Side-chain replacements in a nanobody against a Hirschia chalcone isomerase family protein

The surface covered on this target, a chalcone isomerase family protein from Hirschia, ran from an aromatic, greasy patch across a helix to a stretch of charged and polar residues. The starting nanobody laid CDR3 over the patch and helix, while CDR1 and CDR2 met the polar end. All structures and binding effects here were computed, and none was observed experimentally.

Target sequence: MFSSQIIFAISFLLLSPEAAAASEMTLQPVGKVKYSLGPFKLYTATLLAPNGVFSSDDTFDLELTYARNISAKKLANASIIEMARLNQKPESTFEPLRQPLVICFGDVNKGDQITGRKQDKNRAEFYRNGALNCEIDHPNFSENFFSIWLSPEGRYPKKTARLLGLN

Starting nanobody: QVQLQESGGGLVQAGGSLRLSCAASGRISSFSRMGWYRQAPGKERELVATIYSNGITDYADSVRGRFTIARDNAKNTVYLQMNSLNPEDTAVYYCNAYLAYIGFPISDDYWGQGTQVTVSS

Modelled complex:
Amino acid sequence: MFSSQIIFAISFLLLSPEAAAASEMTLQPVGKVKYSLGPFKLYTATLLAPNGVFSSDDTFDLELTYARNISAKKLANASIIEMARLNQKPESTFEPLRQPLVICFGDVNKGDQITGRKQDKNRAEFYRNGALNCEIDHPNFSENFFSIWLSPEGRYPKKTARLLGLN
Amino acid sequence: QVQLQESGGGLVQAGGSLRLSCAASGRISSFSRMGWYRQAPGKERELVATIYSNGITDYADSVRGRFTIARDNAKNTVYLQMNSLNPEDTAVYYCNAYLAYIGFPISDDYWGQGTQVTVSS
Repeated sequence: MFSSQIIFAISFLLLSPEAAAASEMTLQPVGKVKYSLGPFKLYTATLLAPNGVFSSDDTFDLELTYARNISAKKLANASIIEMARLNQKPESTFEPLRQPLVICFGDVNKGDQITGRKQDKNRAEFYRNGALNCEIDHPNFSENFFSIWLSPEGRYPKKTARLLGLN
Repeated sequence: QVQLQESGGGLVQAGGSLRLSCAASGRISSFSRMGWYRQAPGKERELVATIYSNGITDYADSVRGRFTIARDNAKNTVYLQMNSLNPEDTAVYYCNAYLAYIGFPISDDYWGQGTQVTVSS
């Protein structure tokens, strides 16, 4: 008789504000990669995940600290092109994301940090220098968008492995 | 510096075919995306065809089924095969190349100088 109530109480605690706060407090560095072309520094990415261990099913943060200025339009365009390539789909598939991505990135100056927080496979929040700026909720958005850095099918698999904490 | 050089344009009768070539000074396998655009007199430049580094292609609706984009990495060249041409295809055709490094655009797009295609009725 009481095992259902104990399970219910445990489930309630897992869905409580304490579980949400604990999740936020346990996001820890998994890997960090500096992206450069020769002597030209572009940006640094840091992946943070629960207990410092990446799982595609978990929430995670991808912190991007830029070493160069770049417009929101160029960042959104680059993202769409890479999502199309990695998912083997036309750019038109991702065109509805262009304006949301422009808003969520914003124009970036050297030293700015943009953090993408994956909430689930469809939804991600974007922080600019620590402040929540926007959210994107679109079918498979998080899967498609974060694959730019995290897919083993990417153009730079050694950097992806380093970011994922695998080497 | 990447330079793009188009060739293969010219005058052709309606219903005819042309093949445009775009030779690149840089390695084309490195670009995230290459493509063909066109601009008719008094109109804005429009996308015609796209090819990605993984071989996926896409086309404007007005040319789908008639045009084919292809890449030859060994010759460092992108082609546009244009079949069943009609006068509405008359334009200057531009080769375009785009390079990004893991979500960061490396430079502005690279553009060729263009090649004229004229389709007579």

Numbering is sequential along each chain and follows no antibody scheme. Replacements were always in the binder, and the residues they touched belonged to the target. Each mutant was made from, and compared with, the best design so far.

Mutant 1. Pro105 in CDR3, which rested against target Ile70, Lys74 and Ala78, went to Asp. Against the target, this was a large predicted regression from the starting design. No reliable binding geometry emerged. Despite the nearby lysine, a carboxylate was probably a poor match for a largely hydrocarbon surface.

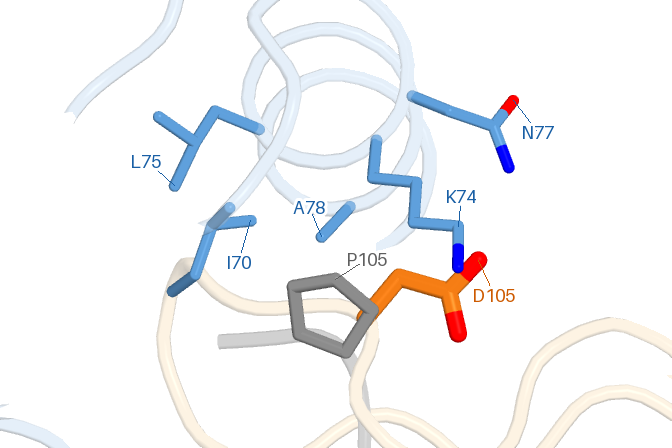
Pro105 to Asp near target Ile70, Lys74 and Ala78, with the old side chain gray, the new one orange and target residues blue. Here and below, any dashes link polar atoms that lie close in one sampled model; the discussion ignores those that don't recur across predictions.

Mutant 2. The replacements were Arg33 to Gln in CDR1, and Leu99 to Asn and Tyr101 to Phe in CDR3. Arg33 lay on target Ile81 and formed a salt bridge with Glu91, Leu99 grazed Arg155, and Tyr101 contacted Tyr35, Leu42, Tyr156 and Lys159. The predicted effect on binding was strongly detrimental. The complex could not be modelled convincingly. Losing the salt bridge was one plausible cause among the three changes.

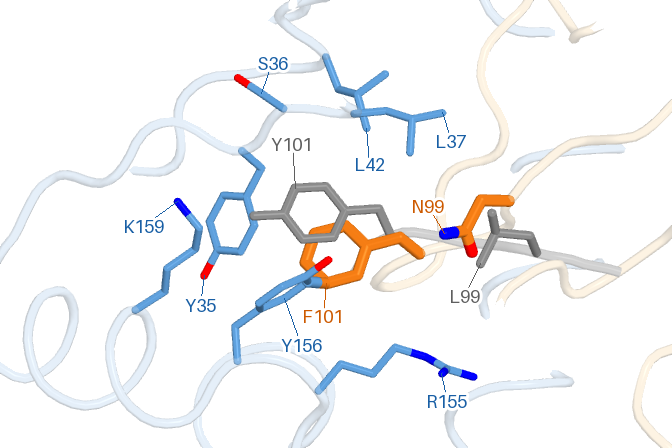
Tyr101 to Phe and Leu99 to Asn, with target Tyr35, Leu42, Arg155 and Tyr156.

Mutant 3. Phe104 to Leu changed a CDR3 ring nestled among target Leu42, Tyr43, Tyr66, Arg68 and Ile70. This sequence was predicted to bind much more loosely, and its placement was uncertain. Leucine kept the hydrophobicity, so the site likely needed the size and flat face of the ring.

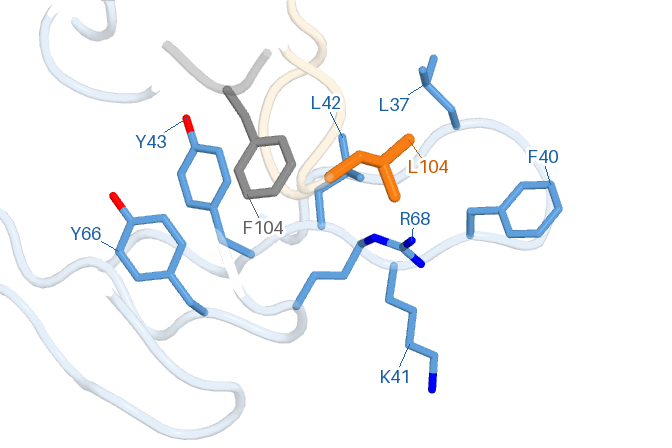
Phe104 to Leu, laid onto the earlier pose, with target Leu42, Tyr43, Tyr66 and Arg68.

Mutant 4. Asp58 in CDR2 went to Asn, Tyr98 in CDR3 to Asn, and Tyr101 to Pro. Asp58 touched target Pro90, Tyr98 covered Ala78 and Ile81 on the helix, and Tyr101 sat by Tyr35, Leu42 and Tyr156. The computed result was a major step back, with no trustworthy complex. Removing two rings probably cost packing, and proline may have distorted the loop.

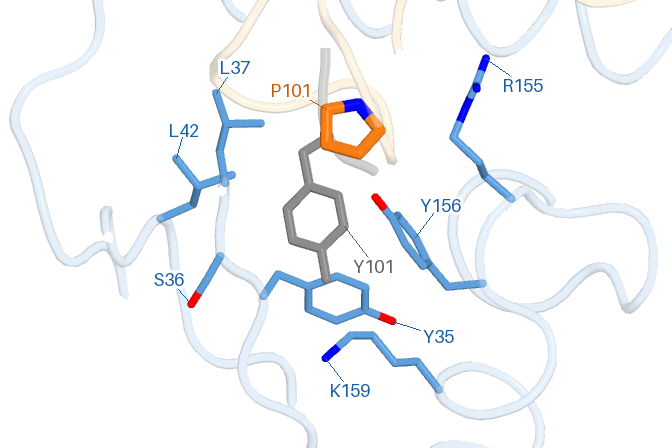
Tyr101 to Pro, with target Tyr35, Leu42 and Tyr156.

Mutant 5. This combined Tyr52 to Val in CDR2 with Tyr98 to Phe and Pro105 to Ala. Tyr52 lay against target Ala84 and hydrogen-bonded to Glu91, Tyr98 covered Ala78 and Ile81, and Pro105 met Ile70, Lys74 and Ala78. The predicted effect on binding was favorable, making this the best design so far. Val52 now contacted target Arg85 and Glu91, Phe98 added Asn77, and Ala105 kept only Lys74. Binder Arg33 and Asp58 gained hydrogen bonds to target Asn77 and the Glu91 backbone, respectively, although Arg33 also neared the like-charged target Arg98. Binder Ser32 and Ala100 lost their bonds to target Arg155. Trimmer side chains may have let the binder settle differently, but no single replacement could be credited.

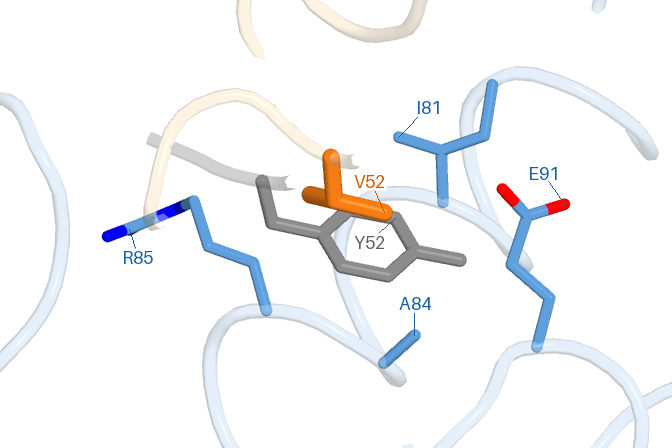
Tyr52 to Val, with target Ile81, Ala84, Arg85 and Glu91.

Mutant 6. Tyr101, by now touching target Tyr35, Ser36, Leu42 and Tyr156, went to Met. The resulting sequence was expected to bind far more loosely, and it found no dependable position on the target. A flexible chain apparently could not stand in for the rigid ring and its hydroxyl.

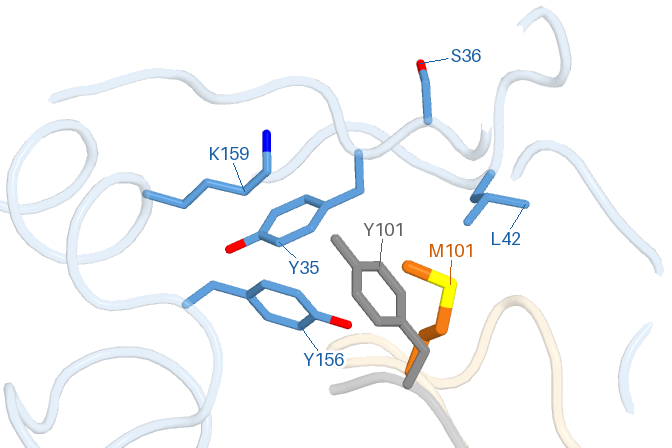
Tyr101 to Met, with target Tyr35, Ser36, Leu42 and Tyr156.

Mutant 7. Here Asp58 went to Asn, Phe98 to Arg, and Tyr101 to Thr. Asp58 hydrogen-bonded to target Ser92 and the Glu91 backbone, Phe98 covered Asn77, Ala78 and Ile81, and Tyr101 lay on the aromatic patch. The prediction fell far below the best design so far, and the binding mode was unresolved. Charge on the helix face and a short side chain at 101 were both suspects.

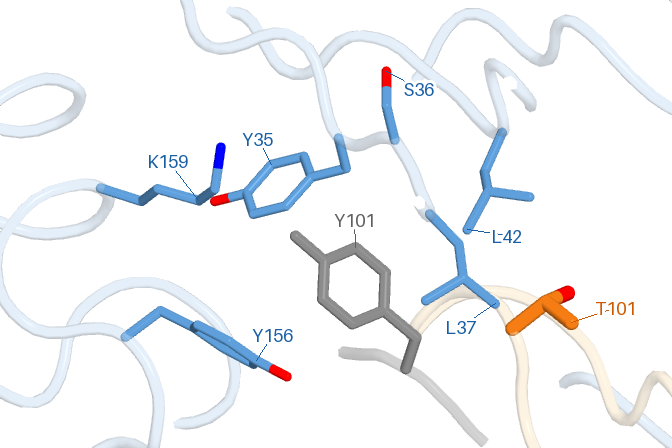
Tyr101 to Thr, laid onto the earlier pose, with target Tyr35, Leu42 and Tyr156.

Mutant 8. Val52 returned to Tyr, Tyr101 went to Pro, and Phe104 to Gly. Val52 touched target Arg85 and Glu91, while the two rings shared Leu42 and reached Tyr35 and Tyr66, respectively. The effect on modelled binding was severely detrimental, leaving no credible complex. That was consistent with the earlier single replacements of each ring.

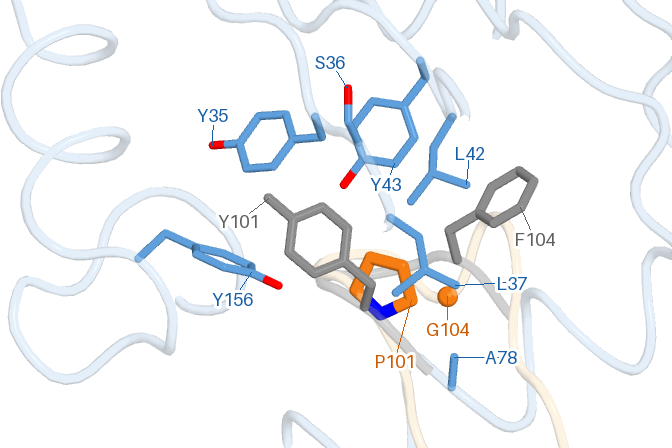
Phe104 to Gly and Tyr101 to Pro, with target Tyr35, Leu42, Tyr43 and Tyr156.

Mutant 9. Ser53 to Asp changed a CDR2 residue that only brushed target Arg85. This sequence was predicted to bind more tightly and became the best design so far. Asp53 formed salt bridges with target Arg85 and Arg155. The likely reason was that a carboxylate complemented a positive patch that serine had left mostly unused.

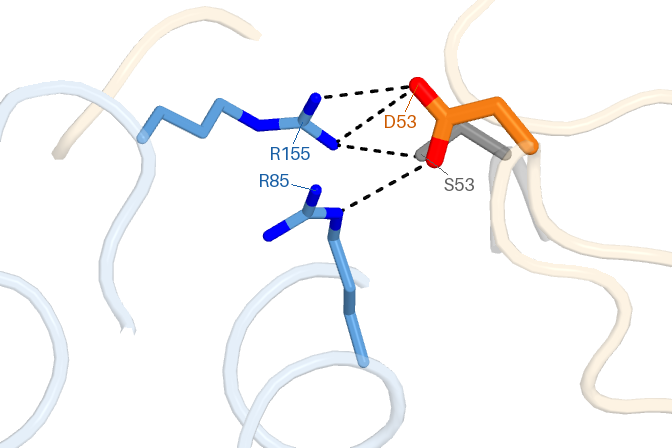
Ser53 to Asp, with target Arg85 and Arg155.

Mutant 10. Gly103 in CDR3, in faint contact with target Tyr43, Tyr66, Leu75, Ile148 and Trp149, went to Asn. The prediction showed essentially no change from the best design so far, which was retained. Asn103 packed against target Tyr43, Trp149 and Tyr156, and its backbone hydrogen-bonded to Tyr43. Neighboring binder residues also gained contacts, but Tyr101 lost target Tyr35, Ser36 and Leu42. The gains and losses seemed to cancel.

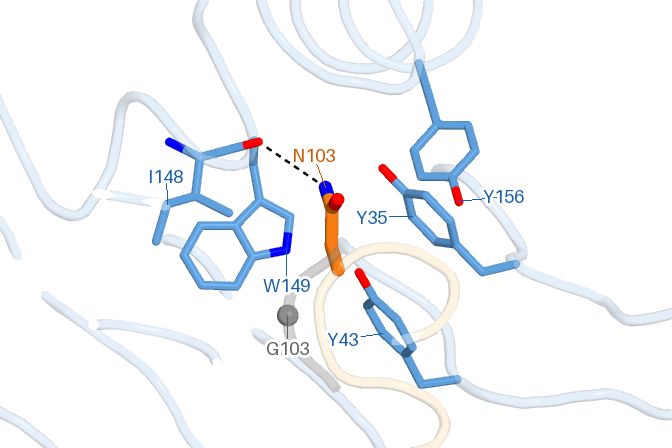
Gly103 to Asn, with target Tyr43, Trp149 and Tyr156.

Mutant 11. Arg33 went to Gln, Asp58 to Asn, and Phe98 to Trp. Arg33 bonded to target Asn77 and Glu91, Asp58 held the loop around Ser92, and Phe98 lay beside Ala78 and Ile81. The computed effect on binding was very unfavorable, with no well-defined pose. Neutral amides may have weakened the polar contacts, or tryptophan may have crowded the helix.

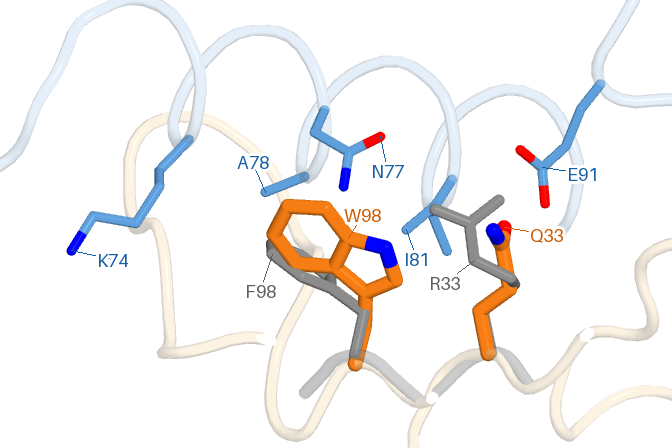
Arg33 to Gln and Phe98 to Trp, laid onto the earlier pose, with target Asn77, Ile81 and Glu91.

Mutant 12. The replacements were Arg33 to Ile, Asp53 to Tyr, and Gly103 to Phe. Arg33 paired with target Glu91, Asp53 with Arg85 and Arg155, and Gly103 sat lightly near Tyr66 and Trp149. This sequence was predicted to bind much more weakly and could not be placed reliably. Neither new side chain at 33 or 53 could form a salt bridge, which may have been enough.

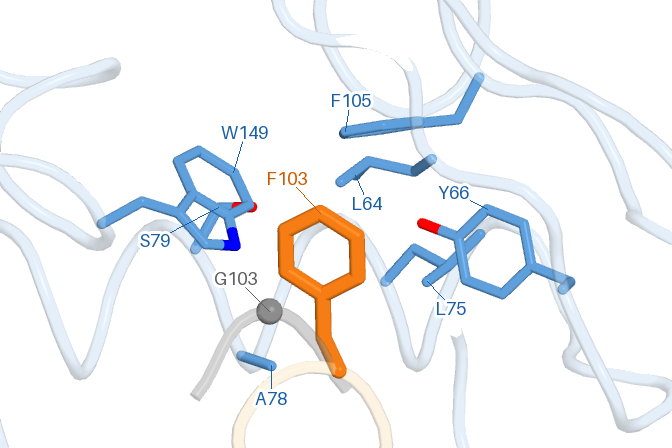
Gly103 to Phe, with target Tyr66, Leu75 and Trp149.

Mutant 13. Ile102 went to Leu, Gly103 to Arg, and Ala105 to Gly, all in CDR3. Ile102 packed among target Tyr35, Ile148, Trp149 and Tyr156, with a backbone hydrogen bond to Tyr43. Gly103 skimmed the same pocket, and Ala105 touched Lys74. The outcome was a predicted regression. Leu102 met only target Leu37, Arg103 grazed Ile70, Lys74 and Leu75, and Gly105 grazed Arg68. The loop tip had apparently slipped out of its pocket.

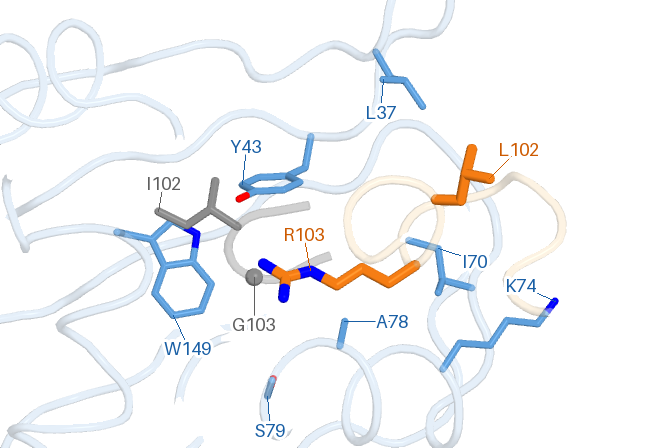
Gly103 to Arg and Ile102 to Leu, with the old binder laid onto the new pose beside target Leu37, Tyr43, Lys74 and Trp149.

Mutant 14. Asp53 returned to Ser, Gly103 went to Ala, and Ser107 in CDR3 to Arg. Asp53 bridged target Arg85 and Arg155, while Gly103 lightly touched the Trp149 pocket and Ser107 brushed Lys74. The expected effect on binding was sharply detrimental, and no convincing arrangement appeared. Ser53 had been compatible with a modelled complex before, so the lost salt bridges were probably not the whole story. Arg107 may have repelled target Lys74.

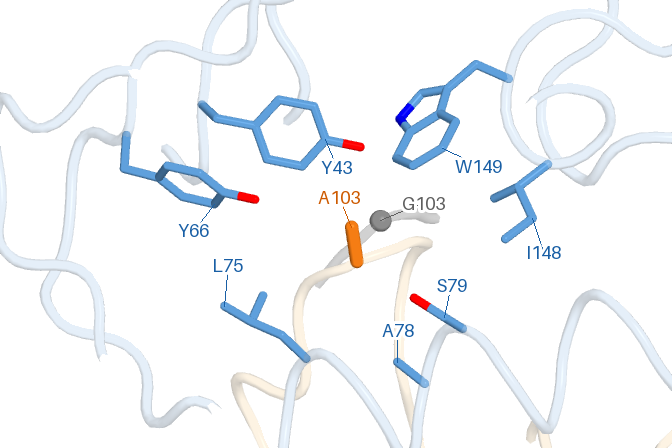
Gly103 to Ala, with target Tyr43, Tyr66, Leu75 and Trp149.

Mutant 15. Phe98, lying on target Asn77, Ala78 and Ile81, returned to Tyr. With that one extra hydroxyl, the sequence was predicted to bind far more loosely. Tyr98 hydrogen-bonded to target Asn77 but stopped packing against Ala78. Binder Arg33 lost its own bond to Asn77, and Asp58 lost one to the Glu91 backbone. The new hydrogen bond seemed to come at the expense of a better overall fit.

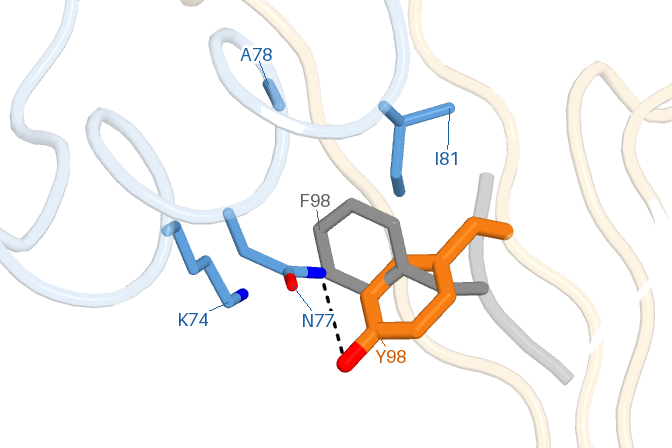
Phe98 to Tyr, with target Asn77, Ala78 and Ile81.

Mutant 16. Ile56 in CDR2 went to Leu, Ala100 in CDR3 to Met, and Ile102 to Leu. Ile56 touched target Gln88 and Lys89, Ala100 touched Ala78, and Ile102 occupied the Trp149 pocket. This was computed to be a large regression. Leu56 kept the same partners and Met100 added target Glu82, but Leu102 lost Ile148, Trp149 and the bond to Tyr43. Leucine had now missed the pocket twice, hinting that isoleucine's shape mattered, though it was never replaced alone.

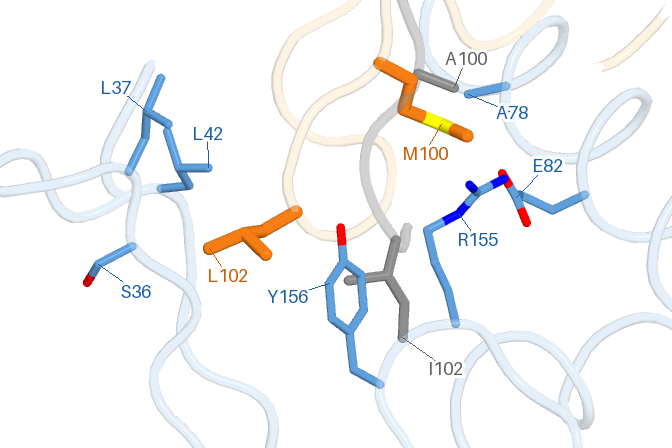
Ile102 to Leu and Ala100 to Met, with the old binder laid onto the new pose beside target Ala78, Glu82 and Tyr156.

Mutant 17. Phe98 went to Ser, Ser107 to Glu, and Asp108 to Tyr, all in CDR3. Phe98 covered the helix at target Ile81, Ser107 brushed Lys74, and Asp108 formed a salt bridge with that lysine. The predicted effect on binding was heavily detrimental. Ser98 made no lasting contact, Glu107 only skimmed target Lys74, and Tyr108 barely reached Leu37. Glutamate apparently made up for neither the lost salt bridge nor the missing ring.

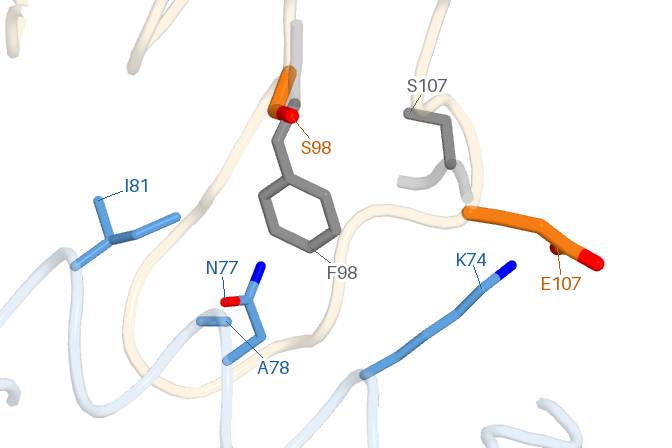
Phe98 to Ser and Ser107 to Glu, with target Lys74, Asn77, Ala78 and Ile81.

Mutant 18. Ser107, at the fringe of the interface by target Lys74, went to Gln. This sequence was predicted to bind more tightly and was carried forward. Gln107 itself still hardly touched the lysine. However, binder Tyr101 gained target Leu37, and Ile106 gained Leu42 and a backbone hydrogen bond to Lys74. The benefit was probably indirect, through the way the loop sat.

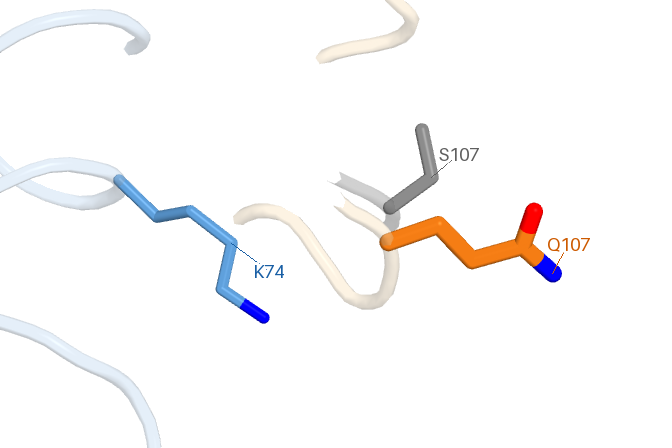
Ser107 to Gln, with target Lys74.

The best design overall was mutant 18, carrying Tyr52 to Val, Ser53 to Asp, Tyr98 to Phe, Pro105 to Ala and Ser107 to Gln. Its interface was modelled with confidence, and it was predicted to bind far better than the starting nanobody.

Final nanobody: QVQLQESGGGLVQAGGSLRLSCAASGRISSFSRMGWYRQAPGKERELVATIVDNGITDYADSVRGRFTIARDNAKNTVYLQMNSLNPEDTAVYYCNAFLAYIGFAIQDDYWGQGTQVTVSS

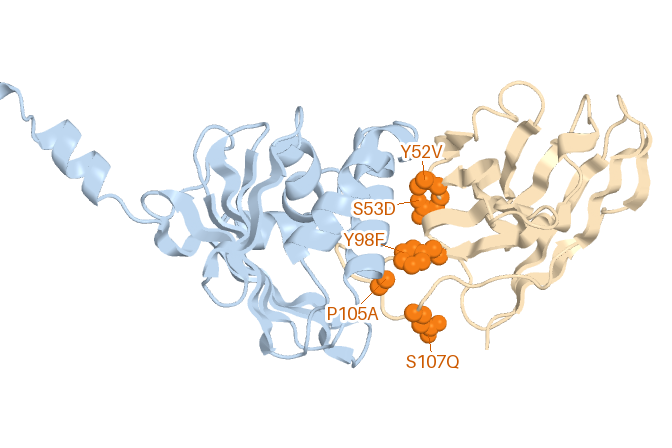
The final complex, with the target pale blue, the binder pale orange and side chains that differ from the start as orange spheres.

On the target's aromatic patch, the predictions favored a hydrophobic CDR3 tip: Tyr101 against Leu37 and Leu42, Ile102 in the Trp149 pocket, and Phe104 by Tyr43 and Tyr66. Binder position 103 did about equally well as Gly or Asn. Along the target helix they favored Phe98 over Ala78 and Ile81, a small uncharged residue at 105, and neutral Gln at 107.

Around that core, the predictions favored matched charges, with binder Asp53 facing target Arg85 and Arg155, Arg33 facing Glu91, and Asp108 facing Lys74. Binder Asp58 added hydrogen bonds to target Ser92. Of these four, only Asp53 was tested by a single replacement. The clearest things to avoid, on these predictions, were Met at 101, Leu at 104, Asp at 105 and the tyrosine hydroxyl at 98.